# Substitutions in a minibinder against a glyoxalase family protein

The site on this glyoxalase family protein from Pararhodospirillum photometricum poses a mixed chemical problem. Its strands expose aromatic and aliphatic side chains, with acidic and basic residues among them and in the adjoining loops. A binder has to cover nonpolar surface while accommodating groups that are costly to remove from water.

Target sequence: MPMDHGHFCWNELLTWDIDAAKAFYATLYGWTYDASGRDDGYWIAWNNGQPAAGLFQMTPERFAGVPAHWFAYIADQDVDASLARLVAQGGTVVRESFVVGDMRMAIVRDAGGAFFGLCQKLGDEA

Starting binder sequence: QEEELEKLLRKLLIKLLRKYQDEVEKDPEFPAAAPGPGSDEYYFYILSVFAAAVQEYKSLRKKLKKKLKKQ

Computed backbone of the complex, before any changes:
Amino acid sequence: MPMDHGHFCWNELLTWDIDAAKAFYATLYGWTYDASGRDDGYWIAWNNGQPAAGLFQMTPERFAGVPAHWFAYIADQDVDASLARLVAQGGTVVRESFVVGDMRMAIVRDAGGAFFGLCQKLGDEA
Amino acid sequence: QEEELEKLLRKLLIKLLRKYQDEVEKDPEFPAAAPGPGSDEYYFYILSVFAAAVQEYKSLRKKLKKKLKKQ
């Protein structure tokens, strides 16, 4: 089954205090966590046996002045076609499309300047 | 038995995250970690790698669950 085109498919929290964030969402929603990155503070939040979100600890040397925020991904059936269309609509391409495993990804801004990611599942049916 | 399957599936996700992080960090196009004009691009790039691993995990989990229902 392909991902649902035009729907959000993943969300990542960028935070300055990952321990406080983990406690906050555990209290509010019962999230539990696995550490998943090497020495870099990325965690997968789990809810009801399924991944709920990624949590990422920002560091001053890379992120000075960046407020804590959520970063979203939208599923897209043809990322390269959508990149051409979004530029015509006032969006910007921040990172050209690239492949990780069987996913094509891109990073963009919308017409108002909001960052988000695009995700396309490649060749799954083959 | 289902609890054991879920434990294995969680381990699969961690393996995918590590694999893709290792592959990206060897990529000559991997952006520098230092703050500056490219720093937004760096953190979105590495975070998108984790998002991709999660999507692959979801696809594999769905296929495995479908296969087990046929048994």

The 71-residue binder meets the site with two helices joined by a loop. All structures and binding changes here are computed by a model, not measured. Each round modifies the parent sequence, meaning the best design so far, and only a predicted improvement is carried forward.

## Round 1: Gln21→Glu/Lys62→Arg

Adding Gln21→Glu/Lys62→Arg to the binder should leave binding about the same. In helix 1, Gln21 only grazes target Gly37 and Arg38, while Glu21 rests against Arg38 without forming a salt bridge. In helix 2, either basic residue at position 62 lies against target Met1. The parent stays.

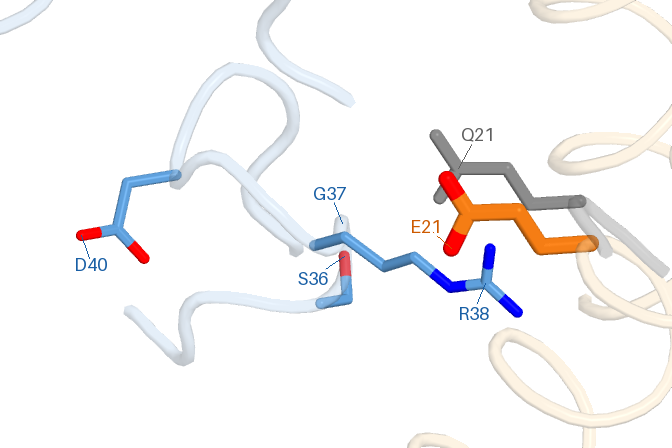
Gln21→Glu near target Gly37 and Arg38, with the old side chain gray, the new one orange and target residues blue. Each close-up shows one of several predicted models, with close polar atoms joined by dashes; the text follows the consensus of the predictions, so the two can differ.

## Round 2: Glu29→Gly/Ala51→Ser

The sequence containing Glu29→Gly/Ala51→Ser is predicted to bind more loosely. Ala51 in helix 2 sits against target Trp10 and Tyr73, whereas serine keeps only Tyr73. In the loop, Gly29 gives up a faint contact with target Arg95. A hydroxyl among aromatic rings or a more flexible loop could account for the decline.

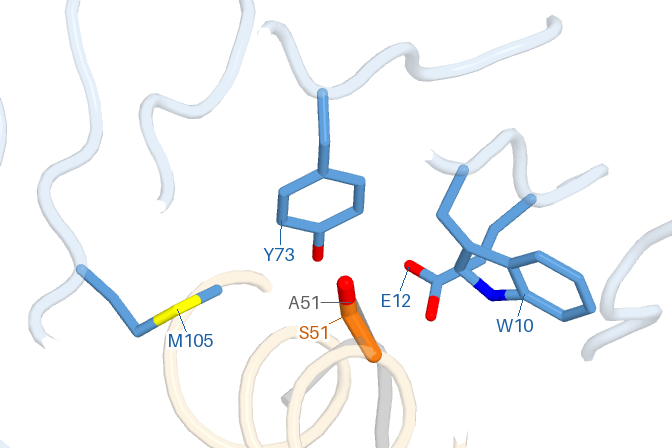
Ala51→Ser beside target Trp10 and Tyr73.

## Round 3: Ala52→Glu/Glu56→Asp

A change is made to the binder: Ala52→Glu/Glu56→Asp. The predicted outcome is a large decline. In the parent's helix 2, Ala52 touches target Val100 and Met103, and Glu56 lies near the like charge of target Asp102. The variant cannot be placed reliably, so its contacts are unknown, but a carboxylate at position 52 plausibly suits those nonpolar neighbors poorly.

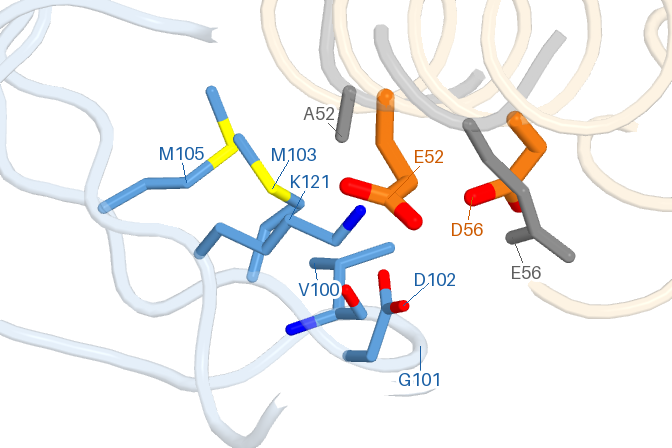
Ala52→Glu/Glu56→Asp near target Val100, Asp102 and Met103.

## Round 4: Leu13→Phe/Ala52→Gly/Lys63→Tyr

Introducing Leu13→Phe/Ala52→Gly/Lys63→Tyr decreases the predicted affinity. Leu13 in helix 1 nestles among target Ile44, Trp46 and Pro51, while Lys63 in helix 2 has no stable partner. The new pose is too uncertain to read. Phenylalanine may fit poorly, or Gly52 may cost both a useful methyl group and helix stability.

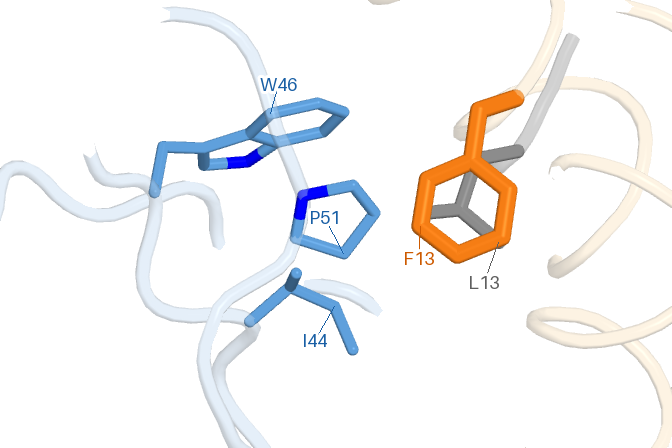
Leu13→Phe among target Ile44, Trp46 and Pro51.

## Round 5: Lys63→His

Lys63→His is probably a neutral change, according to the prediction. Neither side chain holds a lasting contact with the target, which likely explains the indifference. The starting design remains the parent.

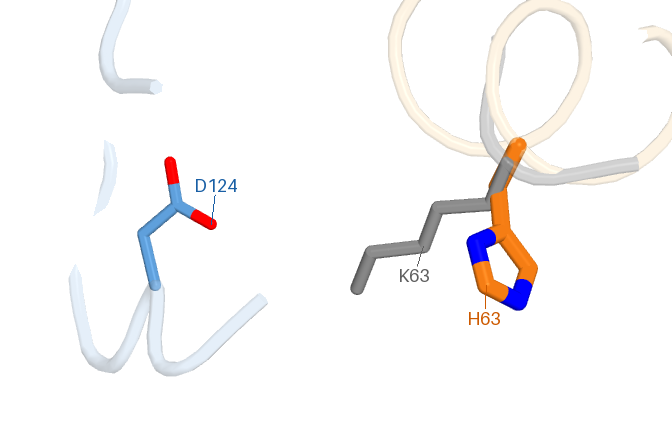
Lys63→His with target Asp124.

## Round 6: Arg10→Tyr/Ala33→Tyr/Tyr42→Glu

For the Arg10→Tyr/Ala33→Tyr/Tyr42→Glu variant, we expect much weaker binding than the parent's. Arg10 in helix 1 forms a salt bridge with target Asp34 and leans on target Trp46. The binder's Ala33 (loop) and Tyr42 (helix 2) meet target Arg62, the tyrosine with a hydrogen bond. No dependable pose emerges for the variant. Tyr10 cannot form the salt bridge, but any of the substitutions could contribute.

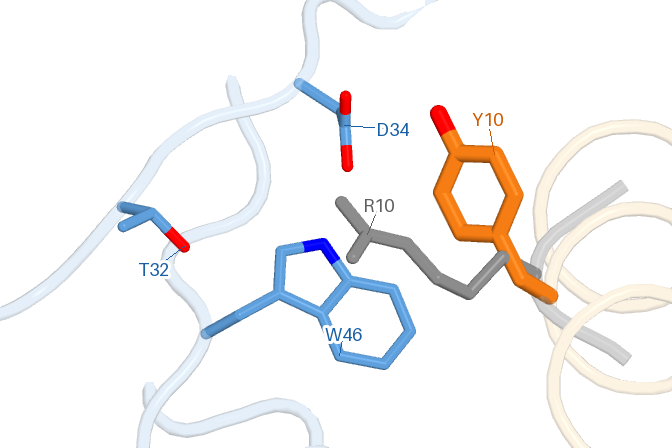
Arg10→Tyr near target Thr32, Asp34 and Trp46.

## Round 7: Asp40→Tyr/Glu56→Gln

Adding Asp40→Tyr/Glu56→Gln is predicted to make binding tighter. Binder Asp40, early in helix 2, has no regular partner, but tyrosine reaches target Phe63, Val66 and Phe115. Gln56 removes the negative charge beside target Asp102 and only brushes that residue and Lys121. Elsewhere, binder Tyr43 gains a hydrogen bond to target Arg62, and binder Arg61 meets target Gln50. Nonpolar burial and relief of repulsion may both help. Both substitutions enter the parent sequence.

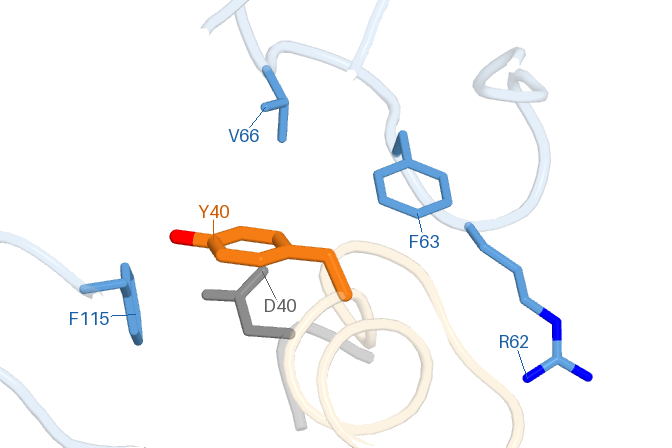
Asp40→Tyr beside target Phe63, Val66 and Phe115.

## Round 8: Leu13→Phe/Tyr45→Arg

The sequence containing Leu13→Phe/Tyr45→Arg binds far more loosely in the model. Phe13 keeps target Ile44 and Trp46 but loses Pro51. Arg45 in helix 2 lies against target Arg95 and Phe98, as tyrosine does, but brings a positive charge next to another. Repulsion, a poorer fit at position 13, or both may be responsible.

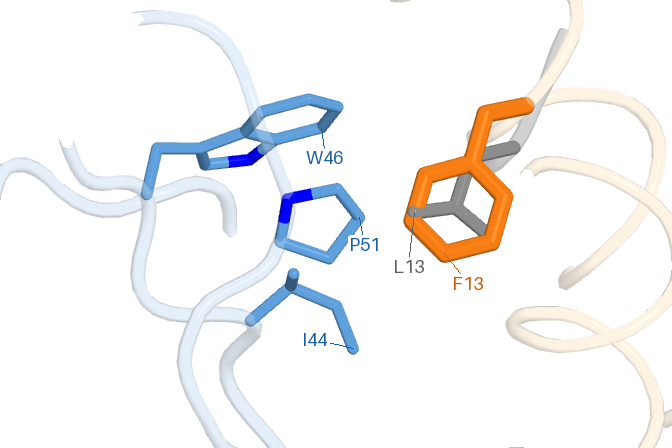
Leu13→Phe with target Ile44, Trp46 and Pro51.

## Round 9: Arg10→Leu/Lys58→Tyr/Lys63→Tyr

The binder receives Arg10→Leu/Lys58→Tyr/Lys63→Tyr, and predicted binding declines steeply. Leu10 still touches target Asp34 and Trp46, without the salt bridge. In helix 2, Tyr58 trades lysine's hydrogen bond to the target Cys9 backbone for one to the Pro51 backbone, and also meets target Met1. Tyr63 finds no partner. The new contacts apparently fail to repay the lost polar ones.

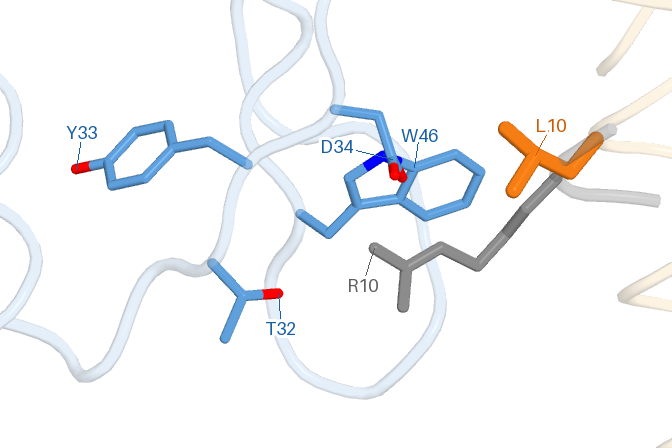
Arg10→Leu near target Asp34 and Trp46.

## Round 10: Val24→Met

Introducing Val24→Met leaves the computed affinity essentially unchanged. Val24 in helix 1 skims target Val100, and methionine makes no persistent contact. Binder Tyr40 loses target Phe63, and binder Tyr43 loses its hydrogen bond to target Arg62, suggesting that neither interaction is essential. The parent keeps valine.

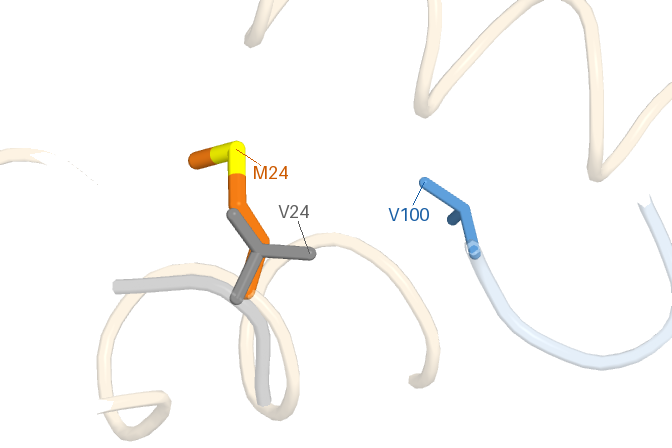
Val24→Met near target Val100.

## Round 11: Ile14→Phe/Ala51→Glu

Ile14→Phe/Ala51→Glu probably gives a much worse binder, by the model's estimate. In helix 1, position 14 shifts from target Asp34 and Ser36 to Ala35 and Ser36. Glu51 retains target Trp10 and Tyr73 and adds Cys119, but binder Gln55 and Lys58 lose their hold on target Cys9. As in round 2, a polar replacement for Ala51 may be costly to bury, though neither round isolates it.

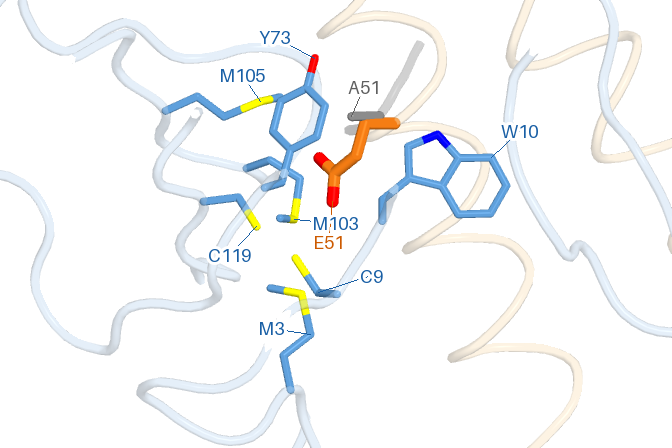
Ala51→Glu among target Cys9, Trp10, Tyr73 and Cys119.

## Round 12: Phe50→Tyr

For the Phe50→Tyr variant, we expect stronger binding than the parent's. Phe50 in helix 2 rests on target Tyr42. Tyrosine preserves that contact, extends to target Ser36 and Asp40, and hydrogen-bonds to that aspartate. Binder Arg10 also gains a hydrogen bond to target Thr32. The hydroxyl is the only addition, and it likely helps by finding a polar partner while the ring stays seated. Tyr50 joins the parent sequence.

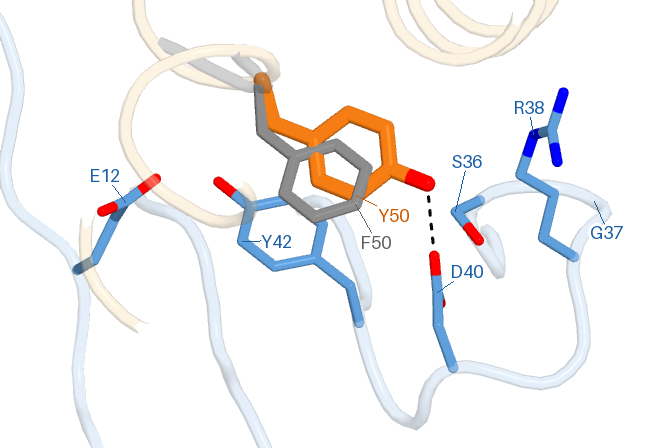
Phe50→Tyr beside target Ser36, Asp40 and Tyr42.

## Round 13: Gly36→Arg/Tyr50→Leu

Adding Gly36→Arg/Tyr50→Leu is expected to make binding much weaker. Leu50 keeps target Tyr42 but loses Ser36 and the hydrogen bond to Asp40, consistent with a role for the hydroxyl. Binder position 36 engages the target in neither form, although replacing a loop glycine could strain the backbone.

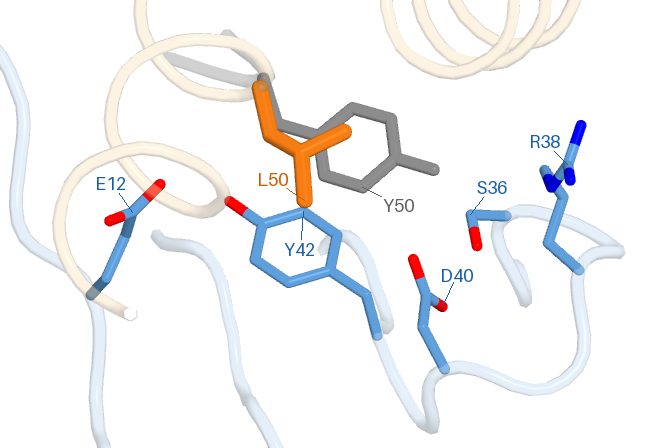
Tyr50→Leu beside target Ser36, Asp40 and Tyr42.

## Round 14: Glu6→Ala/Leu13→Phe/Ala52→Ser

The sequence containing Glu6→Ala/Leu13→Phe/Ala52→Ser is predicted to bind far more loosely. Ala6 in helix 1 drops a marginal contact with target Gly49, and Phe13 again loses target Pro51. Position 52 moves from target Met103 and Met105 to Val100 and Met103, with serine hydrogen-bonding to the Val100 backbone. Phe13 is a recurring suspect, but its effect cannot be separated from the others.

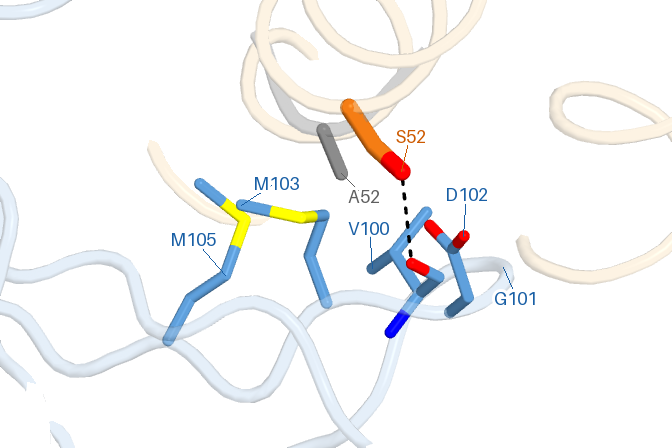
Ala52→Ser near target Val100, Met103 and Met105.

## Round 15: Glu6→Arg/Leu9→Phe/Arg10→Tyr

Helix 1 is changed by Glu6→Arg/Leu9→Phe/Arg10→Tyr, and the computed outcome is a large decline. Arg6 takes over Arg10's salt bridge to target Asp34 and its contact with Trp46. Tyr10 touches target Asp34 and hydrogen-bonds to the Ala35 backbone instead of Thr32. Phe9 loses a slight contact with target Trp46, and binder Leu13 leaves target Trp46 and Pro51. Relocating the arginine apparently does not preserve the surrounding fit.

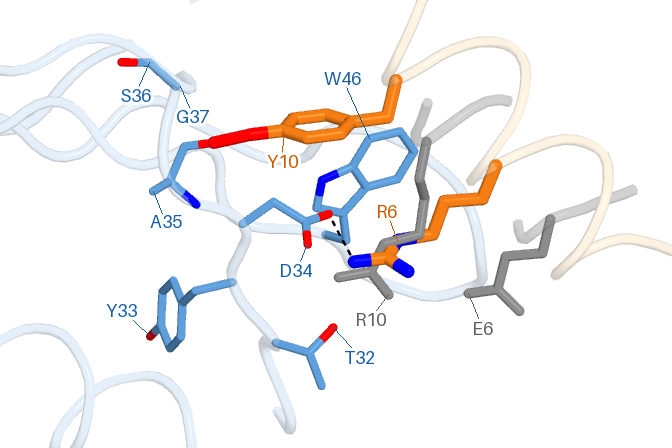
Glu6→Arg/Arg10→Tyr near target Thr32, Asp34, Ala35 and Trp46.

## Round 16: Asp22→Gln/Glu23→Ser/Ser48→Tyr

Introducing Asp22→Gln/Glu23→Ser/Ser48→Tyr sharply decreases the predicted affinity. In helix 1, Gln22 forfeits a salt bridge to target Arg38, and Ser23 a glancing contact with target Gly101. In helix 2, Ser48 lies against target Tyr73 and hydrogen-bonds to it through the binder backbone. Tyr48 instead meets target Arg95, Phe98, Val100 and Met105. Binder Tyr45 and Leu47 lose target Phe98 and Leu14, respectively, so the bulky ring may displace the helix, compounding the lost charge pair.

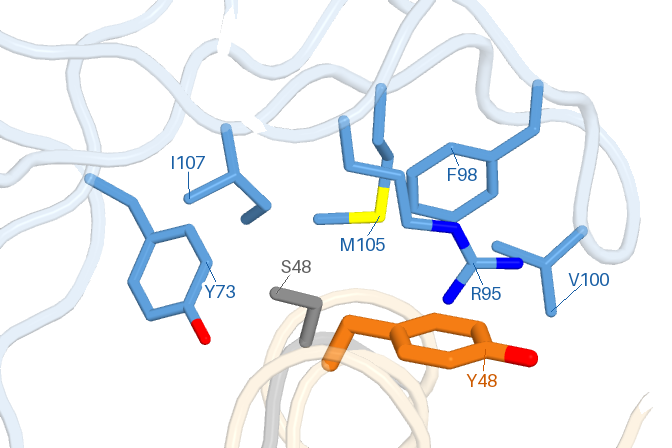
Ser48→Tyr among target Tyr73, Arg95, Phe98 and Met105.

## Round 17: Glu41→Leu

Glu41→Leu is predicted to give a much worse binder. Glu41 in helix 2 has no consistent partner in this parent, whereas leucine reaches target Val94 and Phe115. Farther away, binder Arg10 loses its hydrogen bond to target Thr32, and binder Val24 leaves target Val100. These contacts do not clearly explain so large a decline.

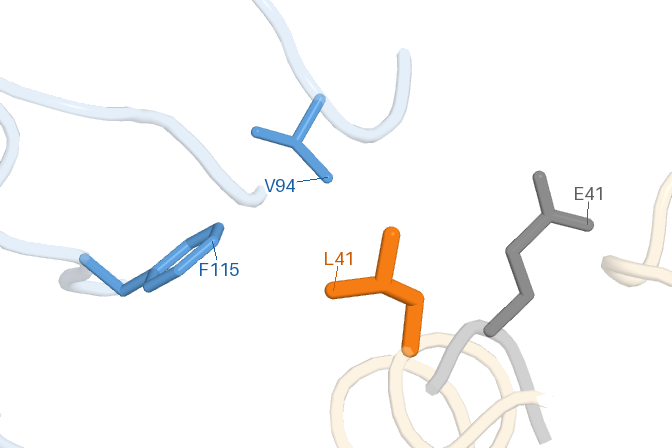
Glu41→Leu near target Val94 and Phe115, with the old binder laid onto the new pose.

## Round 18: Leu17→Arg

For the Leu17→Arg variant, we expect far weaker binding than the parent's. Leu17 in helix 1 covers target Ser36 and Ile44. Arginine keeps Ile44 and adds a salt bridge to target Asp40, plus hydrogen bonds to target Ser36 and the Tyr42 backbone. However, binder Arg10, Leu13 and Ile14 lose target Thr32, Pro51 and Asp34, respectively. Desolvating a charge and unsettling the helix may outweigh the new bonds.

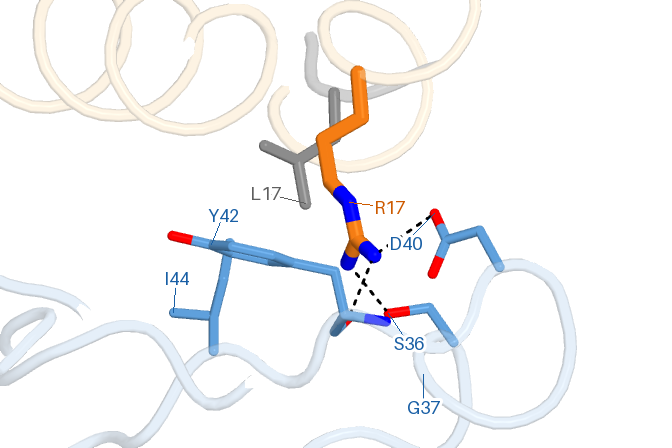
Leu17→Arg among target Ser36, Asp40, Tyr42 and Ile44.

## Round 19: Ser39→Asp/Phe44→Leu/Tyr45→Gln

Adding Ser39→Asp/Phe44→Leu/Tyr45→Gln to helix 2 is predicted to make binding tighter. Asp39, like serine, lightly touches target Arg62, and now Glu61 too. Leu44 keeps target Phe71, Ile107 and Phe115. Gln45 keeps target Arg95 and Phe98, including the hydrogen bond to Arg95. Binder Glu23 gains contact with target Val100. Smaller side chains may seat more easily, but such similar contacts leave the cause unresolved. All three substitutions are kept.

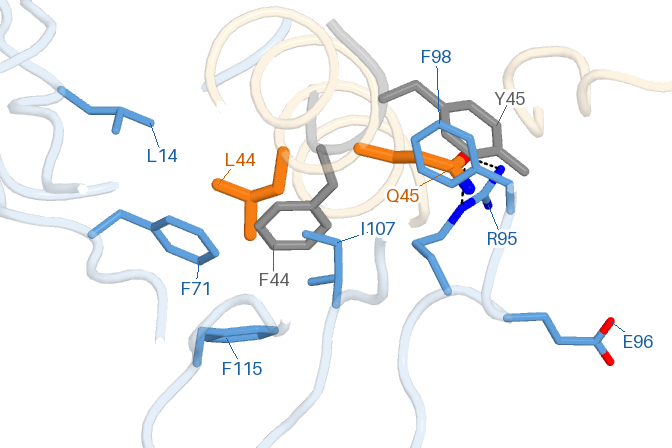
Phe44→Leu/Tyr45→Gln near target Phe71, Arg95, Phe98, Ile107 and Phe115.

## The resulting design

The best design overall carries Ser39→Asp/Asp40→Tyr/Phe44→Leu/Tyr45→Gln/Phe50→Tyr/Glu56→Gln, all in helix 2. It is predicted to bind far better than the start, with a confidently modelled interface.

Final sequence: QEEELEKLLRKLLIKLLRKYQDEVEKDPEFPAAAPGPGDYEYYLQILSVYAAAVQQYKSLRKKLKKKLKKQ

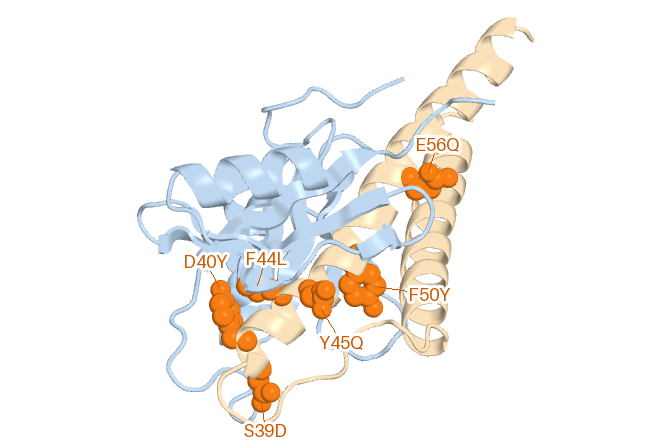
The final complex, with the target pale blue, the binder pale orange and side chains that differ from the start as orange spheres.

## What this target wants from a binder

The predictions favor a helix 2 that lies close against the target's strands. Binder Leu44 covers target Phe71, Ile107 and Phe115, and binder Leu47 covers target Leu14, Tyr42 and Phe56. The binder's small Ser48, Ala51 and Ala52 fit the surface formed by target Trp10, Tyr73, Met103 and Met105, while binder Gln55 and Lys58 hydrogen-bond to the target Cys9 backbone.

The clearest single preference is tyrosine at binder position 50, with its ring on target Tyr42 and a hydrogen bond to target Asp40. An aromatic residue at binder position 40 and a neutral amide at 56 are favored as a pair, and binder Asp39, Leu44 and Gln45 as a group.

On helix 1, the predictions favor keeping Arg10 opposite target Asp34, the acidic Asp22 and Glu25 opposite target Arg38, and Leu13 and Leu17 over target Ile44.

In the binder, they disfavor Arg17 and Leu41, each tested alone and each adding local contacts, so a new contact needs to be judged alongside what shifts elsewhere. With less certainty, because these changes come in combinations, they also advise against replacing Arg10 or Ala52, and against phenylalanine at 13, positive charge at 45, bulk at 48 and polar side chains at 51.